Designing a nanobody against a bacterial DjlA-domain protein

The target is a bacterial protein containing a co-chaperone DjlA N-terminal domain. Its binding site spans helices and loops, mixing hydrophobic patches with charged side chains.

Target sequence: MPMSNGALDARGAALEEAFFQRENERLRERLRAERERAETREALARDTGLQDDSLLERLVELGIHLETLEALVLVPLVEVAWADGQMDERERDAVLRAAEARGMTSGTPGHALLESWTQERPAPALMESWRAYIAALCKDLSADHRWHLEEQILGNARAVARAAGGFLGLAKVSKAEEAVLAQLEAAFRER

Starting nanobody: EVQLVESGGGLVQPGGSLTLSCAASGFTSSGLIRAWYRQAPGKKRELVAGILVLFIPLYDDSVKGRFTISRDNAKNSVYLQMNSLRAEDTAVYYCARRRRVHSIDGNSVWGQGTLVTVSS

Predicted structure:
Amino acid sequence: MPMSNGALDARGAALEEAFFQRENERLRERLRAERERAETREALARDTGLQDDSLLERLVELGIHLETLEALVLVPLVEVAWADGQMDERERDAVLRAAEARGMTSGTPGHALLESWTQERPAPALMESWRAYIAALCKDLSADHRWHLEEQILGNARAVARAAGGFLGLAKVSKAEEAVLAQLEAAFRER
Amino acid sequence: EVQLVESGGGLVQPGGSLTLSCAASGFTSSGLIRAWYRQAPGKKRELVAGILVLFIPLYDDSVKGRFTISRDNAKNSVYLQMNSLRAEDTAVYYCARRRRVHSIDGNSVWGQGTLVTVSS
């Protein structure tokens, strides 16, 4: 049975239109995502007072926005817990209990972000961005206020490191934990 | 569009306690610094306590150990628990939402203030 030439032409036109529609949908999705990232960055800048666009972009890429910004307070605990390359269940529970104590209860975006950071080791960009954020915050603080901020933020991370070592009978802070603590401490001393 | 309303001020004897409250409308963000300031007669307004970005509390040395700042994000509220009050704590107390602790910030939001009087 021969097919008419009109049927082949119509099939070719339908395939071209389907391809065009799919490419338009992909373009729309990409533009929407770019706009959402820009809006999130602008909201962070307004509410934090940060003026460093590169830092703001990195924070957005890490999942930081107005509803998750509070999770940054627990980055030192997360980084110390991952220092040896593994996160055990007790360390994960300690991080999540600390989140709940700060109002980041189960079901909130901040809690979900911390869950992800305790399931898989965060990228190095988390520590780098946290340090840059702390340095920016410290520029607006007196020396006395900077010391108080460091004591309150790092006191918890140091306590976790000591407890982890003592609990297993290994009674010492590993070289990896010491290196992480040193990186955290350096953020408060940058000038 | 943002309004702050203080409450809880009053007259109290030395050694007494008060709890100040600051309710905010129009905020859902936790990125601004939430602070209490006070102004005694003839003096400039000074920081009493604040919750910094990352939710770290900060206290002026004159109130450390006696005052506690706290928050309730669900109610969009900030509290100042004042214990062991002294005559020199007498002032009008203002809550504020600010982007900076010390710098000039033309976009600061202030409440109208609540008077605390510590007197025998």

Numbering is sequential along each chain, not by an antibody scheme. All structures and outcomes here are model predictions, and experiments might show something different.

Initially, the binder's CDR1 loop meets target Asp47, and CDR3 pairs its Arg100 with target Asp140. CDR2 lays hydrophobic side chains against target residues including Val73, Tyr133, Leu149 and Ile153. Each mutant is made from the best design so far and compared with it, and its mutations carry forward only if it comes out ahead.

Problem: What do L58N in CDR2 and V101K in CDR3 do to the starting design?

Solution: Predicted affinity falls sharply. Binder Leu58 originally rests on target His145, and Val101 grazes target Leu141. Polar replacements may suit these surfaces poorly, but the mutant has no reliable pose to check this against.

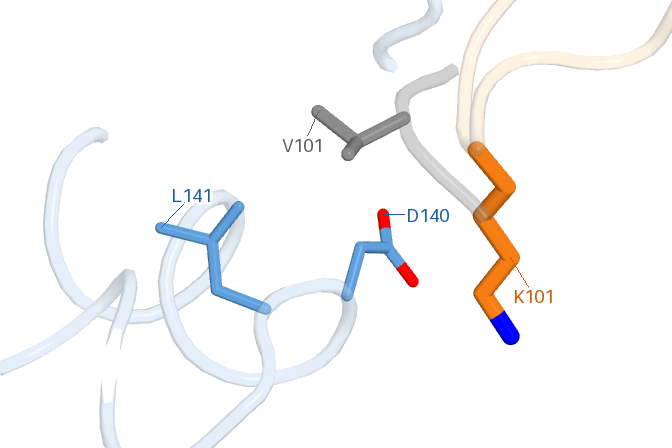
V101K beside target Asp140 and Leu141, with the old side chain gray, the new one orange and target residues blue. These views use one predicted model apiece and draw its polar contacts as dashes; some don't hold up in repeat predictions, and the text doesn't count them.

Problem: How does G31K in CDR1 fare with P57S in CDR2?

Solution: The mutant is predicted to bind worse, and its placement is uncertain. Binder Gly31 lies near target Asp47, Thr48 and Leu69, where a long lysine may not fit. Pro57 has no stable contact to lose, though serine could loosen its loop.

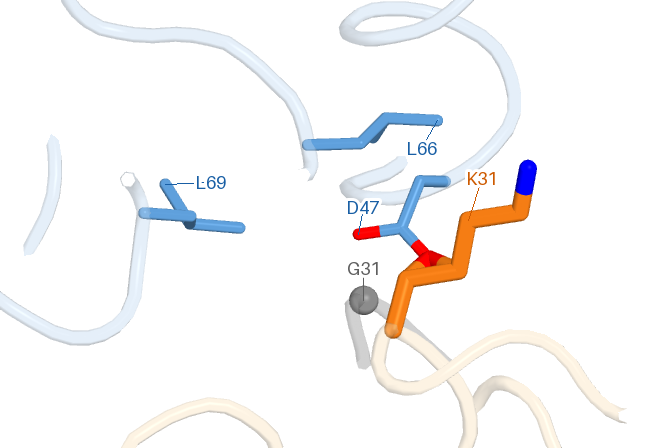
G31K near target Asp47, Leu66 and Leu69.

Problem: What follows from F55K and I56L, neighbors in CDR2?

Solution: Predicted affinity rises, and both mutations are kept. Binder Lys55 lies against target Glu70 as the phenylalanine did, and its positive charge adds a salt bridge. Leu56, branched differently from isoleucine, retains target Leu149 and Ile153 while trading Gln152 for hydrophobic Val73. The pose also shifts, bringing hydrogen bonds from the binder's Pro57 backbone to target Gln152 and from binder Arg99 to the target's Arg46 backbone. Either mutation could be responsible.

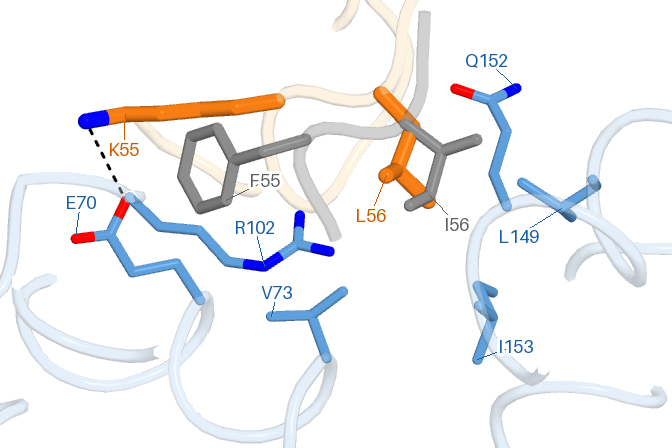
I56L and F55K among target Glu70, Val73, Leu149, Gln152 and Ile153.

Problem: What happens with L54S in CDR2 and R99N in CDR3?

Solution: This mutant comes out far behind in the prediction, with no dependable pose. It gives up binder Leu54, nestled among target Leu69, Leu72, Val73 and Tyr133, and binder Arg99, which runs along target Arg46 to Gly49. Short polar side chains probably weaken one or both footholds.

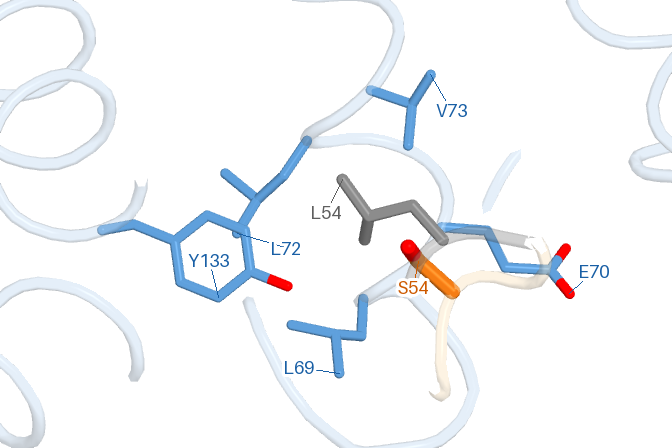
L54S beside target Leu69, Leu72, Val73 and Tyr133.

Problem: Where do K55N in CDR2 and V101F in CDR3 leave the design?

Solution: Predicted affinity falls. Binder Asn55 only brushes target Glu70 and Arg102 and cannot form a salt bridge. Phe101 keeps valine's contact with target Leu141 but lacks its backbone hydrogen bond to Asp140. Binder Arg99 also loses its bond to target Arg46. Gains elsewhere, including a salt bridge from binder Arg100 to target Asp140, apparently do not compensate.

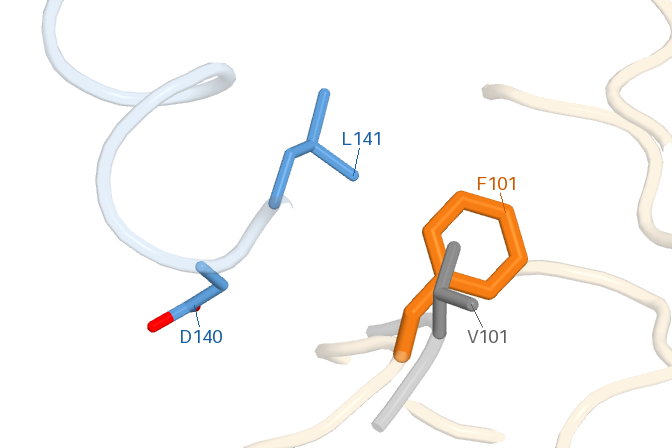
V101F next to target Asp140 and Leu141.

Problem: What is the effect of K55G in CDR2 with R99K in CDR3?

Solution: The pair comes out behind in the prediction. Binder Lys99 preserves the hydrogen bond to the target's Arg46 backbone, but Gly55 scarcely reaches target Glu70, which pairs with binder Arg71 instead. Binder Leu54 leaves target Leu69, and Arg100 loses its bond to target Gly49. A more flexible CDR2 may contribute, as may the loss of arginine's broad, flat tip.

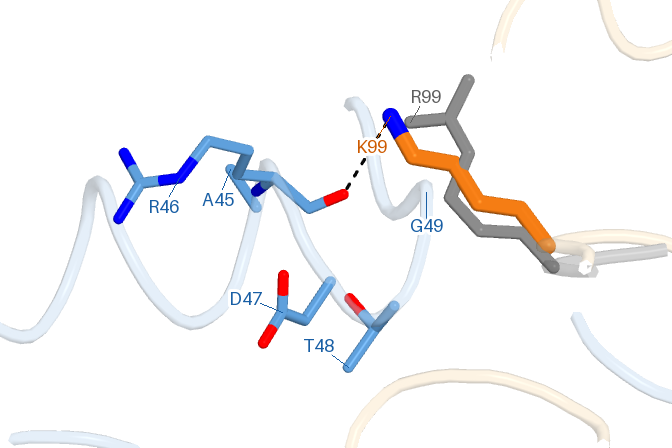
R99K along target Ala45 to Gly49.

Problem: How do L54A in CDR2 and R100L in CDR3 compare with the best design so far?

Solution: The mutant is predicted to bind better, so both carry forward. Binder Ala54 gives up much of leucine's hydrophobic patch and touches target Glu70 and Val73, while binder Val53 settles against target Leu69 and Glu70. Leu100 stays beside target Asp140 without arginine's bond to Gly49. The smaller alanine may let CDR2 seat differently. Binder Lys55 loses its salt bridge, so that pairing appears dispensable.

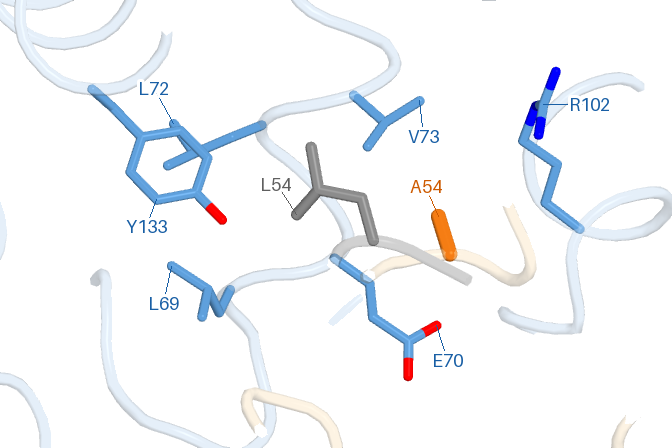
L54A among target Leu69, Glu70, Val73 and Tyr133.

Problem: What comes of G31P in CDR1 and L52F in CDR2?

Solution: Predicted affinity drops. Binder Phe52 meets target Leu137 just as leucine does, while Pro31 keeps only a faint contact with target Leu66. Neighboring Ser30 loses its hydrogen bond to that residue's backbone, and binder Val53 and Ala54 lose some packing. Rigid proline or bulky phenylalanine may displace the loops.

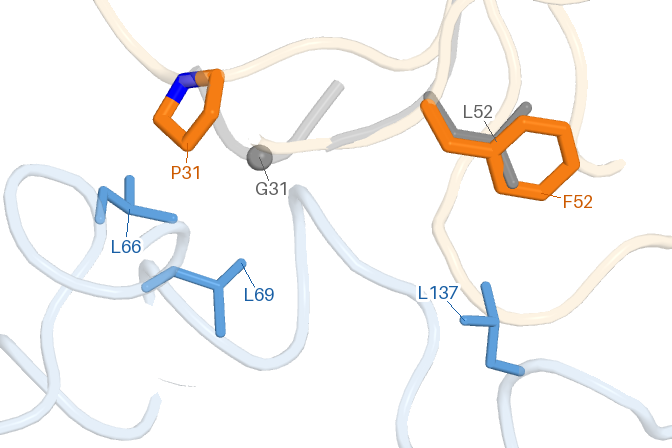
G31P and L52F with target Leu66, Leu69 and Leu137.

Problem: How does CDR2 respond to P57Y and L58G?

Solution: Binding is predicted to be much worse, and no trustworthy pose emerges. Beforehand, binder Pro57 bonds through its backbone to target Gln152, and Leu58 covers target His145. Glycine removes that covering side chain, and together the mutations probably make the segment floppier.

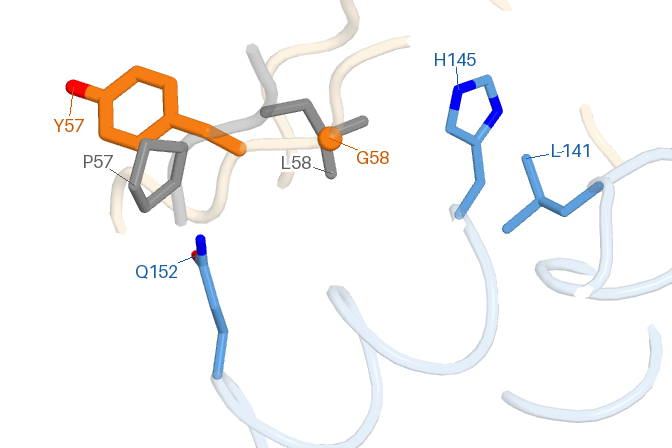
P57Y and L58G near target Leu141, His145 and Gln152.

Problem: What does R99H in CDR3 do alone?

Solution: It comes out behind in the prediction. Binder His99 still lies along target Asp47, Thr48 and Gly49 but lacks arginine's hydrogen bond to the Arg46 backbone. Binder Ser30 and Ser103 also lose hydrogen bonds, although new ones form to target His145 and His148. This isolated change suggests that arginine's reach or charge suits the spot.

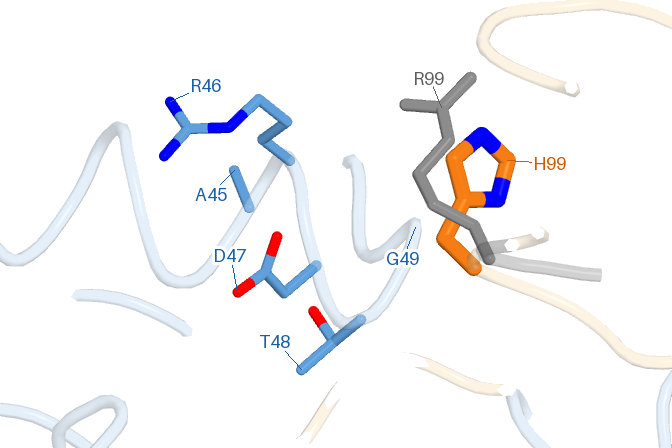
R99H along target Ala45 to Gly49.

Problem: What happens when CDR1 takes S30H and G31F?

Solution: Predicted affinity falls steeply. Neither new ring finds a lasting contact, and binder Ser30's bond to the target's Leu66 backbone disappears. More distant bonds to target Gln152 and Asp140 go too, suggesting that bulk here disturbs the wider fit.

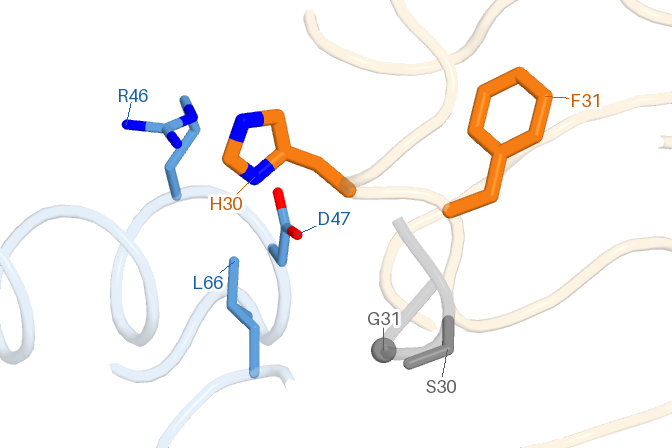
G31F and S30H near target Arg46, Asp47 and Leu66, with the old binder laid onto the new pose.

Problem: How do L100N and N107E, both in CDR3, fare?

Solution: They come out far behind in the prediction. Binder Leu100 had leaned on target Asp140, and Asn107 had bonded to the target's Arg46 backbone. Glutamate cannot donate a hydrogen bond as asparagine can, and target Asp47 might repel it. Without a credible pose, this remains conjecture.

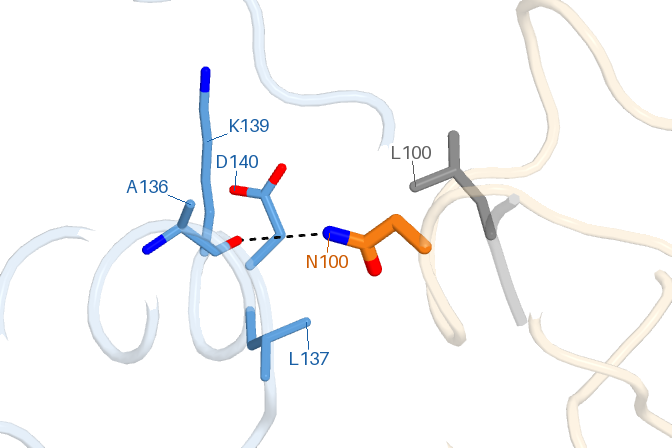
L100N beside target Ala136, Leu137, Lys139 and Asp140.

Problem: What results from P57T in CDR2 together with V101F in CDR3?

Solution: Predicted affinity rises, making this the best design so far. Binder Thr57 preserves the backbone bond to target Gln152, and neighboring Leu58 gains hydrophobic contact with target Leu149. Phe101 gives up valine's contacts with target Asp140 and Leu141 and only skims Leu137, so the contacts explain little of the gain. V101F also appeared in a losing mutant, which suggests that its partner or background matters.

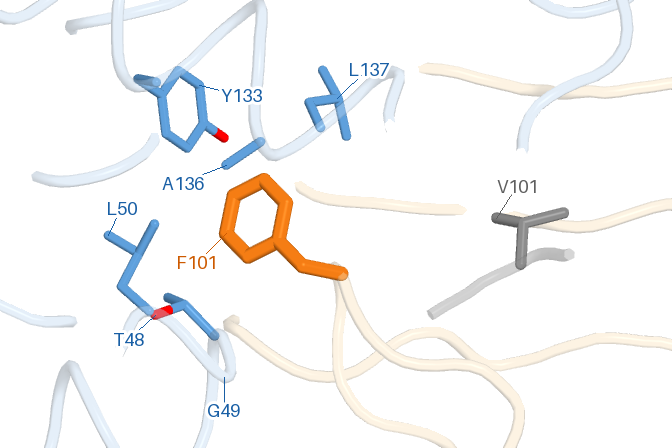
V101F near target Thr48, Gly49, Leu50, Tyr133, Ala136 and Leu137, with the old binder laid onto the new pose.

Problem: Where do L56S in CDR2 and L100Q in CDR3 lead?

Solution: The mutant is predicted to bind far worse. Binder Ser56 exchanges leucine's fit against target Val73, Gln152 and Ile153 for a hydrogen bond to Arg102. Binder Gln100 leaves target Leu137 for Lys139 and a bond to the Ala136 backbone. The new polar contacts seem poor payment for the lost hydrophobic burial.

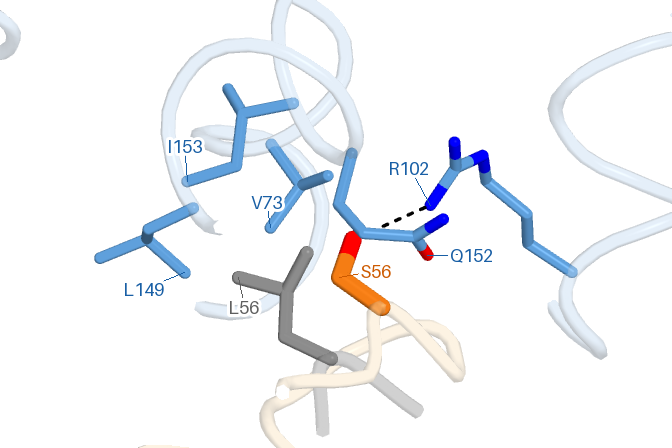
L56S among target Val73, Arg102, Leu149, Gln152 and Ile153.

Problem: What if L100Q is paired with L58W in CDR2?

Solution: Predicted affinity falls. Binder Trp58 retains target His145 but, despite its size, misses Leu149. Gln100 again leaves target Leu137, this time bonding to Tyr133 and, backbone to backbone, to Thr48. Each position loses a contact between leucines, which may account for the decline.

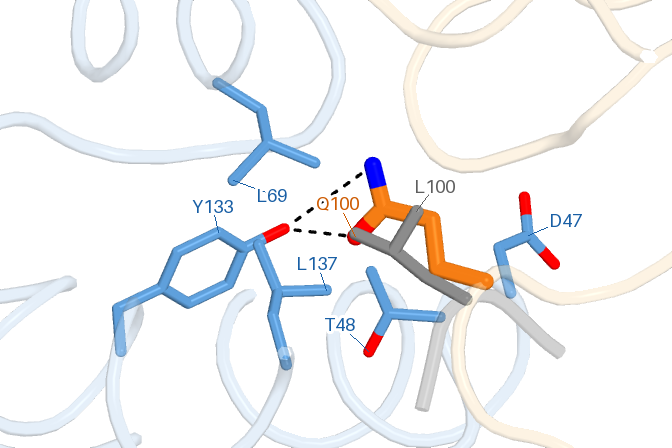
L100Q near target Thr48, Tyr133 and Leu137.

Problem: What does I33V in CDR1 change?

Solution: This mutant comes out ahead in the prediction and is kept. Neither side chain steadily touches the target, so the effect is presumably indirect. Binder Ser29 and Leu32 release target Asp47, while Leu100 gains a backbone-to-backbone bond with target Thr48 and Phe101 meets target Gly49. Trimming one carbon may give CDR3 room to settle.

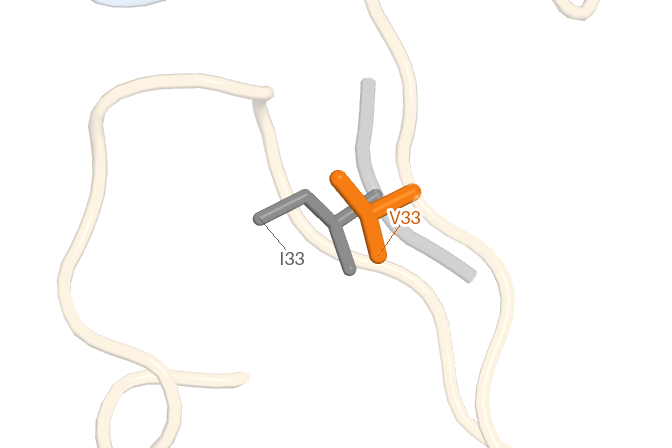
I33V, with no target residue close enough to be drawn.

Problem: How does A54D in CDR2 fare alongside R99H in CDR3?

Solution: Predicted affinity drops sharply. Binder Asp54 forms a salt bridge with target Arg102, but it loses alanine's backbone bonds and Val73 contact and puts negative charge beside target Glu70. His99 bonds to the target backbone at Asp47 instead of Arg46. R99H alone cost less, hinting that aspartate adds harm, although the background has since changed.

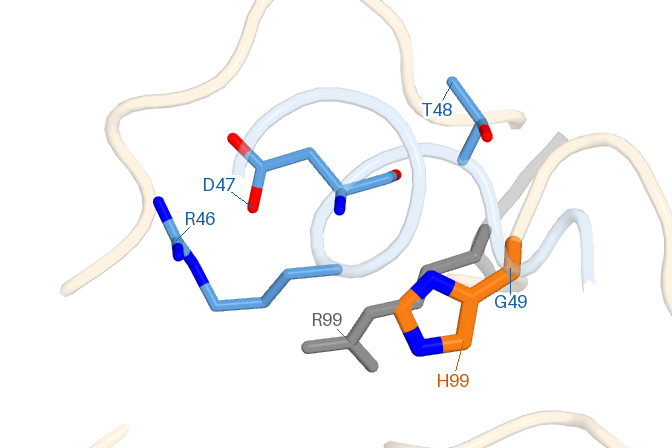
R99H beside target Arg46, Asp47, Thr48 and Gly49.

Problem: What is the outcome of L52V in CDR2 and F101Y in CDR3?

Solution: Binding is predicted to be much worse. Binder Val52 sits more firmly on target Leu137 than leucine does. Tyr101 keeps the backbone bond to target Thr48 but loses packing against Thr48, Tyr133 and Leu137, and binder His102 leaves target Gly49. The added hydroxyl may fit this largely nonpolar niche badly, though L52V could share the blame.

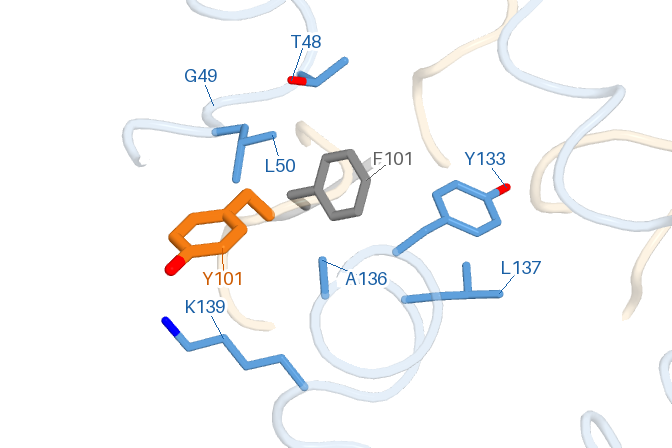
F101Y among target Thr48, Gly49, Leu50, Tyr133, Ala136 and Leu137.

The best design overall carries I33V, L54A, F55K, I56L, P57T, R100L and V101F. It has a confidently modelled interface and is predicted to bind far better than the start.

Final sequence: EVQLVESGGGLVQPGGSLTLSCAASGFTSSGLVRAWYRQAPGKKRELVAGILVAKLTLYDDSVKGRFTISRDNAKNSVYLQMNSLRAEDTAVYYCARRRLFHSIDGNSVWGQGTLVTVSS

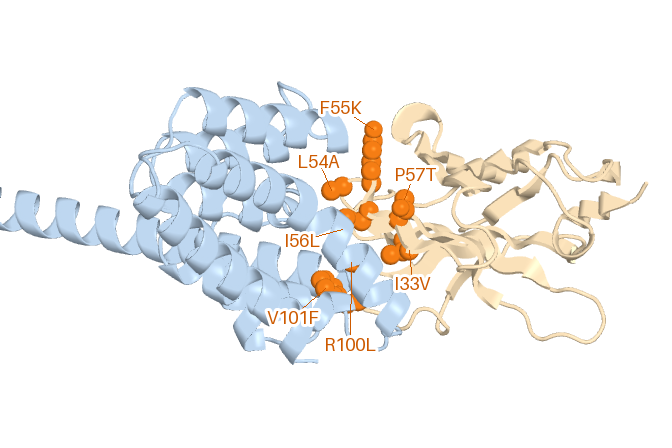
The whole final complex, with the target pale blue, the binder pale orange and side chains that differ from the start as orange spheres.

The predictions favor an interface carried by binder positions 53 to 58 and 99 to 102, combining hydrophobic packing with backbone hydrogen bonds. Most mutations came in pairs, so individual preferences are inferences. In CDR2, small Ala54 brings its backbone to target Glu70 and Arg102, with Val53 and Lys55 packed alongside. Leucines at 56 and 58 cover target Val73, Ile153, His145 and Leu149, and binder Thr57 bonds to target His148 and Gln152.

In CDR3, the predictions favor a long arginine at 99 reaching the target's Arg46 backbone, leucine at 100 against target Leu137, and phenylalanine at 101 between target Thr48 to Leu50 and the helix bearing Tyr133 and Leu137. Valine at binder position 33 appears to help indirectly. They disfavor mutants with bulk at binder positions 30 and 31, serine or aspartate at 54, glycine or asparagine at 55, replacements for Arg99, a hydroxyl on Phe101, or polar side chains in place of the leucines at 56, 58 and 100.